Client: The target is dihydroneopterin triphosphate diphosphatase from Pseudomonadota: MSGKKKIPISVLVVIHDVDKNILLLERSDKKGYWQSVTGSLDSYREPLFDAAKRELKEETGIDADRFELKDWNIARHFKIFRHWAHRYPEDVKFNREYFFSILIPKDLQIKLSPREHSSYCWLNSAEAIERCFSWTNKEAIRDLVKHSSSSK

The starting minibinder is: QDFYRRFGFDSLEELMTWFANPLYDAIRDIESPEEIQRVFERRFRRFLRRFGIRDPELIRMMREEFEEFIEDLMRQRQ

A model of the two together, with the target as the first chain:
Amino acid sequence: MSGKKKIPISVLVVIHDVDKNILLLERSDKKGYWQSVTGSLDSYREPLFDAAKRELKEETGIDADRFELKDWNIARHFKIFRHWAHRYPEDVKFNREYFFSILIPKDLQIKLSPREHSSYCWLNSAEAIERCFSWTNKEAIRDLVKHSSSSK
Amino acid sequence: QDFYRRFGFDSLEELMTWFANPLYDAIRDIESPEEIQRVFERRFRRFLRRFGIRDPELIRMMREEFEEFIEDLMRQRQ
């Protein structure tokens, strides 16, 4: 029996260019479902920064060490619909998600993992907010835009 | 047997998430708990109708999960 339950701690990385265009990835297992890079920690002791770098590399081929991966020090919780969420430990009701961003040039070559994502696209922030599936992903993109406007 | 599959969902969790994400957008700027509840009730009734969900135990369990979702969103909005 697989004893590998998902750790209810994950990272989400908003990938953007200088104009705040957003890179979204289409899930291979569900056409029309778009998202930023995201994934659960591999262990409870894995540093969040390392998880973000690992997920970036696995899902897009981006070597985060070549760019500025920023830890926002922001977390959100999203509800795990527990009655049907067999992939998590029995007592877990929420997933804690930590947010990052990375600035890359729009022409950087992206190498998808076909088992996870079938295509990608660059969208302006308003279109990306509308296109991406999860509410935490939408809020992360809103946060990116809001903080940029504020900083000037 | 798994009614959600005929609608293109791989799990009941996926279907519930499909409902919850747009619900978030509908309520994210509403401050009144009473108005949030009215928005939820209207959307939940449409959802039940759309997917032909009639089992009272299933409806009760879904409602409890969505109300917990809403409560958590309101706590995080601070």

Consultant: All structures and binding changes here are computational predictions, not observations.

Client: How does arginine in place of binder Leu12, which rests against target Trp84 from helix 2, affect recognition?

Consultant: Predicted recognition suffers badly. No reliable bound arrangement emerges, perhaps because a charged side chain suits this nonpolar contact poorly.

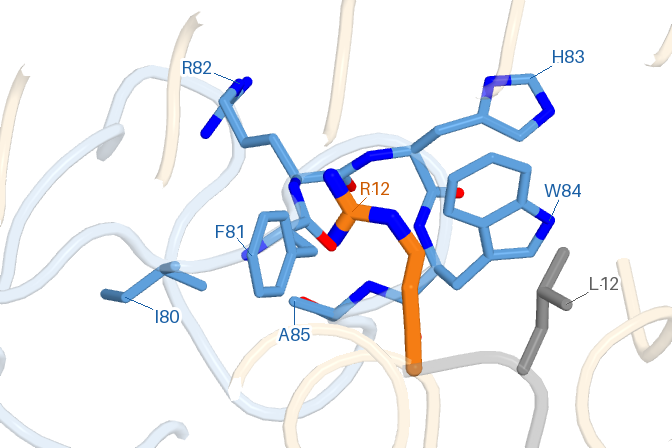
Arginine in place of Leu12, overlaid on the earlier pose near target Trp84, with the old side chain gray, the new orange and target residues blue. Throughout, dashed lines are the polar contacts of just the one model drawn; the text follows the consensus of the predictions, so the two can differ.

Client: In helix 4, Met61 touches target His83 and Trp84, and Phe69 touches target Lys79 and Trp135. True or false: leucine in place of Met61, with alanine in place of Phe69, strengthens binding.

Consultant: True, predicted binding improves, and this becomes the template for further changes. Leu61 keeps both partners, while Ala69 keeps only Lys79. Removing the ring may let the helix settle better, but neither change can be credited alone.

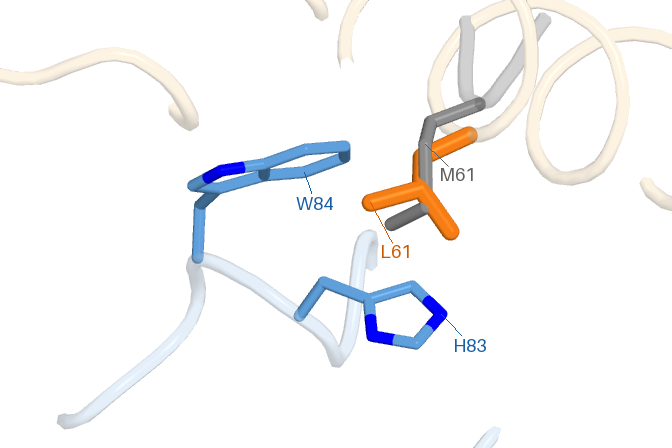
Leucine in place of Met61, beside target His83 and Trp84.

Client: Also in helix 4, Met62 grazes target Trp84, and Gln76 hydrogen-bonds to the backbone of target His77. Estimate the effect of leucine in place of Met62 with valine in place of Gln76.

Consultant: They likely impair binding severely, so the template stays. No dependable complex is predicted. Valine's side chain cannot form that hydrogen bond, though either change could be responsible.

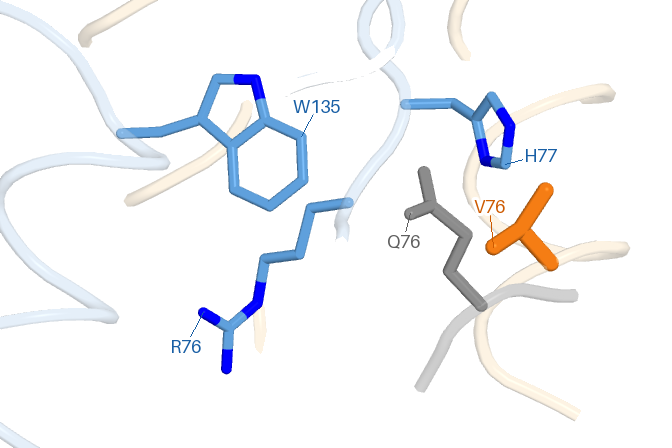
Valine in place of Gln76, near target Arg76, His77 and Trp135.

Client: Rate lysine in place of Glu65, a helix 4 residue that forms salt bridges with target Lys79 and Arg82, hydrogen-bonds to His83, and touches Phe81 and Trp84.

Consultant: Very harmful, most likely. The binder finds no convincing placement, plausibly because a positive charge now faces two positive target residues.

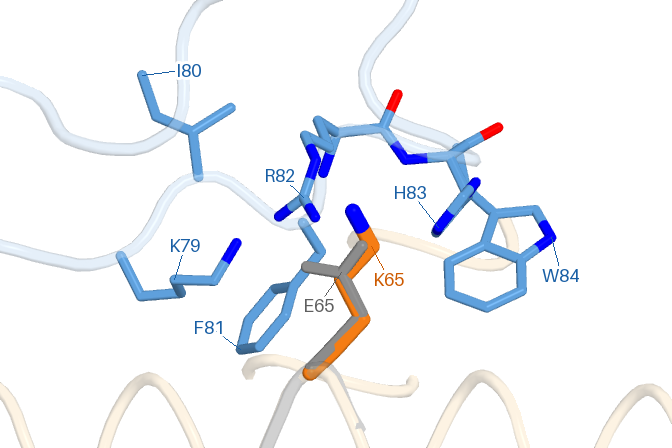
Lysine in place of Glu65, overlaid on the earlier pose near target Lys79, Arg82 and His83.

Client: Glu13, in helix 2, touches target Trp84 and Ala85 and forms a salt bridge with Arg87. Tell me what glutamine in place of Glu13 does to affinity.

Consultant: It lowers predicted affinity. Glutamine keeps Trp84 and Ala85 and hydrogen-bonds to the backbone of target Phe81, but loses the salt bridge. Since its size is similar, the missing charge probably matters.

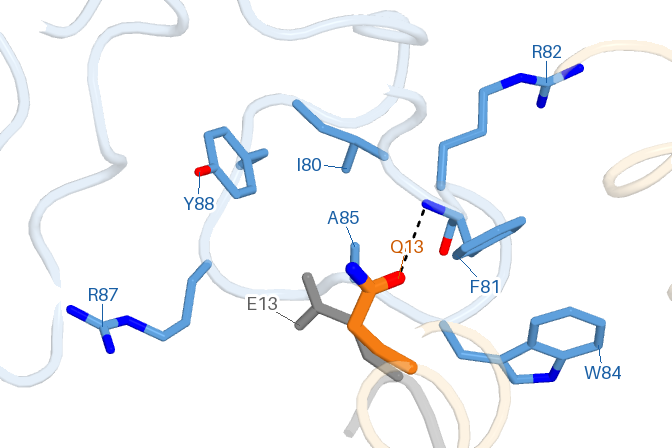
Glutamine in place of Glu13, near target Phe81, Trp84 and Arg87.

Client: Met16 in helix 2 lies against target Phe81 and Trp84, and Leu58 in helix 4 also meets Trp84. I wonder how tyrosine in place of Met16, with methionine in place of Leu58, affects recognition.

Consultant: Recognition is predicted to suffer. Tyr16 touches target Phe81 and His83, and Met58 has no lasting contact. Binder Leu12 also leaves Trp84, and Glu13 loses its salt bridge. Together the changes seem to disrupt the nonpolar cluster around that tryptophan.

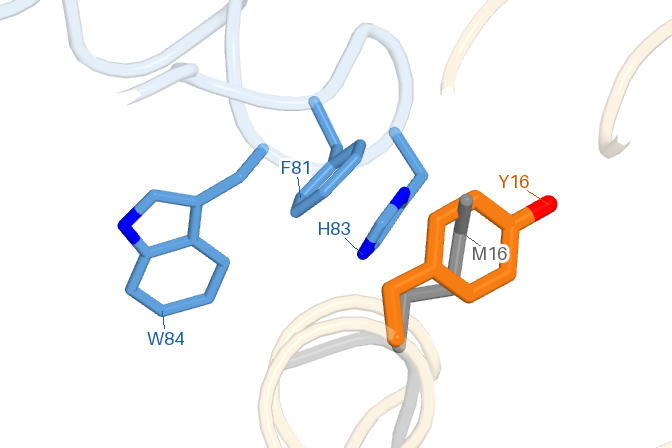
Tyrosine in place of Met16, beside target Phe81, His83 and Trp84.

Client: Estimate whether isoleucine in place of Glu13, still the template's partner for target Arg87, improves, impairs or maintains binding.

Consultant: It likely impairs it. Isoleucine lies against target Phe81, Trp84 and Ala85, but nonpolar contact apparently cannot make up for the lost charge pair.

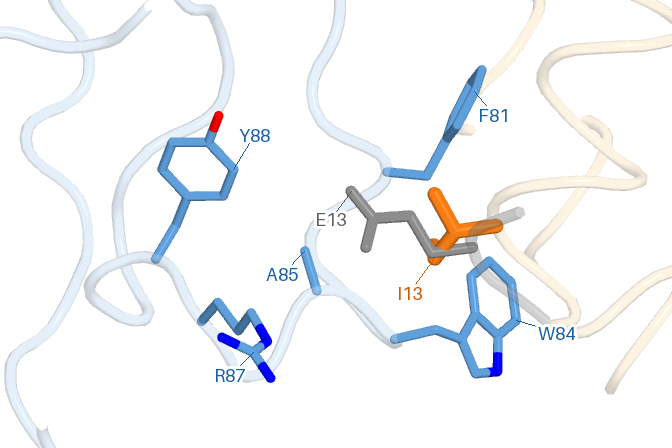
Isoleucine in place of Glu13, near target Phe81, Trp84 and Arg87.

Client: Rate tyrosine in place of Leu73, which meets target Trp135 from helix 4.

Consultant: Beneficial, most likely, and it joins the template. Tyr73 keeps that partner, while binder Gln76 gains contact with Trp135 and binder Ala69 with target Phe81. A broad aromatic ring may fit the tryptophan better than leucine does.

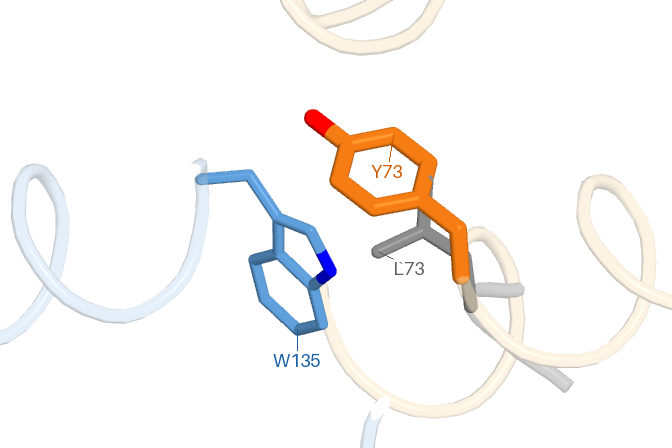
Tyrosine in place of Leu73, beside target Trp135.

Client: Binder Glu13 pairs with target Arg87, while Glu68 in helix 4 pairs with target Lys79, Arg82 and Lys93 and touches Phe94. True or false: valine in place of each strengthens binding.

Consultant: False; predicted binding gets much weaker. Val13 touches target Phe81 and Arg82, and Val68 touches Lys79. Losing salt bridges at two positions probably hurts on such a positive surface, though their shares cannot be separated.

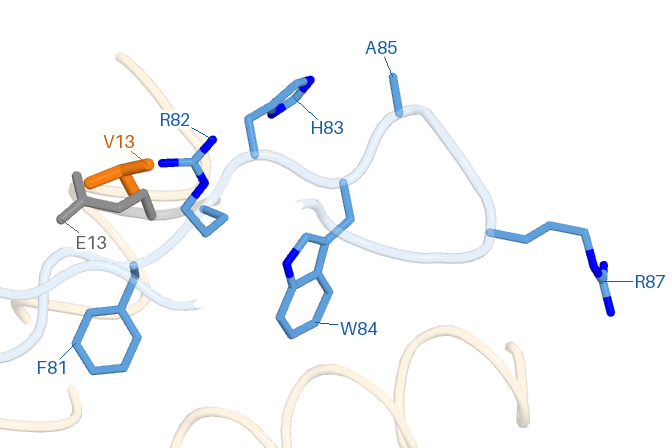
Valine in place of Glu13, near target Phe81, Arg82 and Arg87.

Client: In helix 4, Phe66 leans on target Phe81, while Asp72 hydrogen-bonds to target His77 and touches Phe94. Tell me what threonine in place of Phe66, with leucine in place of Asp72, does to affinity.

Consultant: Computed affinity rises, and both enter the template. Thr66 only brushes Phe81, but Leu72 nestles against target His77, Phe78, Lys79 and Phe94. Leucine plausibly suits this ring-rich patch, although the trial does not isolate it.

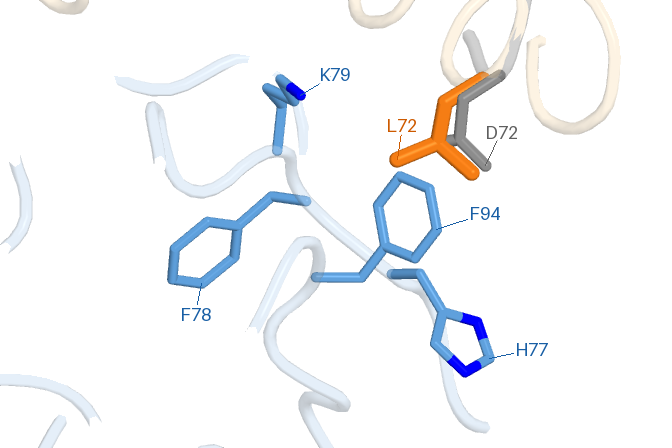
Leucine in place of Asp72, among target His77, Phe78, Lys79 and Phe94.

Client: Thr17 in helix 2 touches target Phe133, and binder Leu61 touches target His83 and Trp84. Help me understand how leucine in place of Thr17, with methionine in place of Leu61, affects recognition.

Consultant: Predicted recognition looks essentially the same, so neither is kept. Leu17 additionally reaches target Phe81, and Met61 keeps the same partners. Unless the effects cancel, both positions have some latitude.

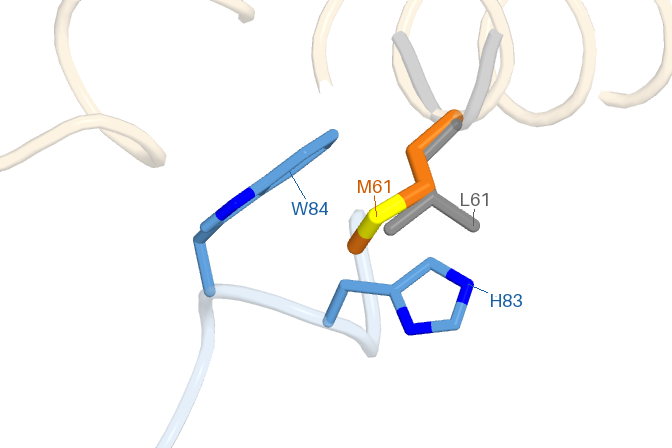
Methionine in place of Leu61, beside target His83 and Trp84.

Client: Pro56 and Met74, in helix 4, make no consistent target contact. True or false: glutamate in place of Pro56, with leucine in place of Met74, strengthens binding.

Consultant: False; modelled binding is essentially unchanged, and the template stays. Neither new residue engages the target, which probably explains it.

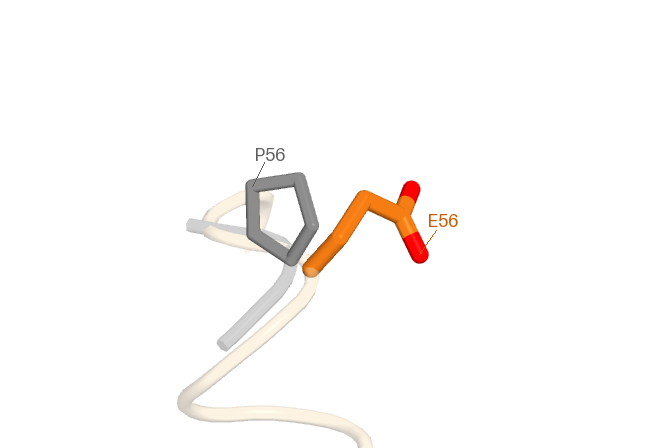
Glutamate in place of Pro56, with no target residue near enough to show.

Client: Binder Leu61 sits against target His83 and Trp84, and binder Glu65 bridges target Lys79 and Arg82. Estimate the effect of aspartate in place of both.

Consultant: It likely impairs binding greatly. Asp61 hardly reaches the target. Asp65 keeps the Arg82 salt bridge but loses the one to Lys79 and the hydrogen bond to His83. Shorter reach at 65 and charge at a nonpolar contact at 61 may both contribute.

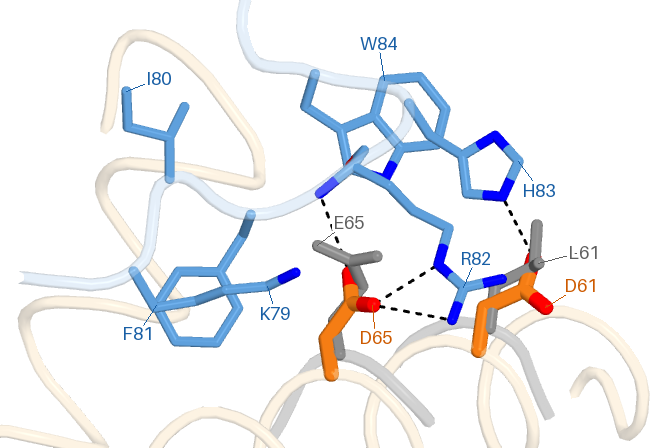
Aspartate in place of Leu61 and Glu65, near target Lys79, Arg82, His83 and Trp84.

Client: Rate isoleucine in place of binder Gln76, which touches target His77 and Trp135 and hydrogen-bonds to the His77 backbone.

Consultant: Very harmful, most likely. Isoleucine touches both residues but loses the hydrogen bond, and the distant salt bridge from binder Glu13 to target Arg87 goes too. As the valine trial also suggests, glutamine's amide may anchor this end of the helix.

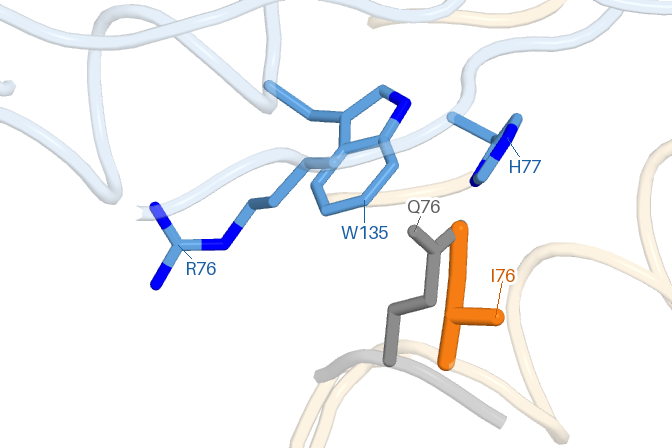
Isoleucine in place of Gln76, near target Arg76, His77 and Trp135.

Client: Binder Thr17 meets target Phe133, and binder Glu65 pairs with target Lys79 and Arg82. Tell me what isoleucine in place of Thr17, with lysine in place of Glu65, does to affinity.

Consultant: Expected affinity drops sharply. Ile17 touches target Phe81 and Phe133, while Lys65 loses both salt bridges and sits near the like charge of Lys79. Lysine alone is already very damaging in the predictions, making it the likelier cause.

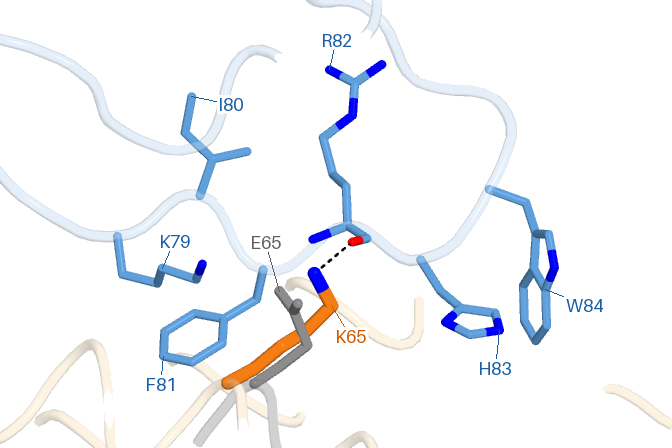
Lysine in place of Glu65, near target Lys79, Phe81 and Arg82.

Client: I wonder how glycine in place of binder Ala69, which touches target Lys79 and Phe81, affects recognition.

Consultant: Predicted recognition suffers greatly. Glycine loses both contacts and merely skims target Phe94, while binder Glu65 loses its bridge to target Arg82. Alanine's methyl group probably fills a small space, and glycine may also loosen the helix.

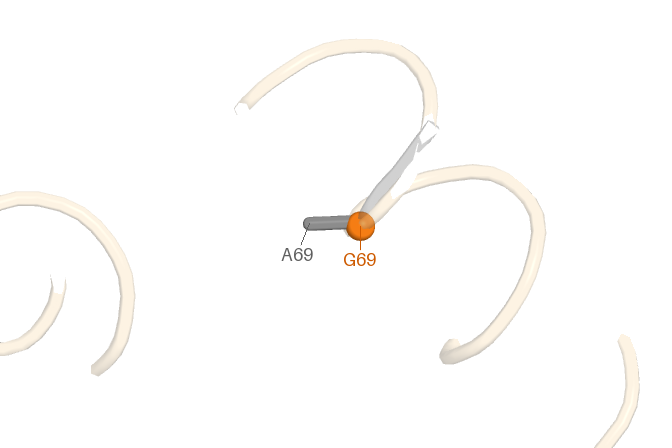
Glycine in place of Ala69, with the old binder overlaid on the new pose and no target residue near enough to show.

Client: Which design is best overall?

Consultant: The template carrying Leu61, Thr66, Ala69, Leu72 and Tyr73, predicted to bind far better than the start: QDFYRRFGFDSLEELMTWFANPLYDAIRDIESPEEIQRVFERRFRRFLRRFGIRDPELIRLMREETEEAIELYMRQRQ

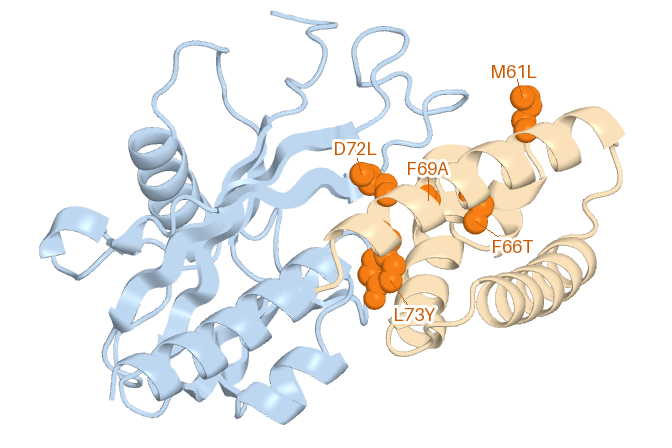
The final complex, with the target pale blue, the binder pale orange and side chains that differ from the start as orange spheres.

Client: What does this target want from a binder?

Consultant: The predictions favor glutamates facing its positive residues: binder Glu13 for target Arg87, and binder Glu65, probably with Glu68, for target Lys79 and Arg82. They also favor binder Gln76 for its hydrogen bond to the target His77 backbone.

For packing, they favor nonpolar side chains at binder positions 12, 16, 58 and 61 around target Trp84, and tyrosine at 73 against target Trp135. A small alanine at 69 and leucine at 72, facing target Phe78 and Phe94, also appear suitable, though each arrives in a paired change.

They argue against positive charge at binder positions 12 or 65, neutral replacements at 13, glycine at 69, branched nonpolar residues at 76, and aspartates at 61 and 65 together.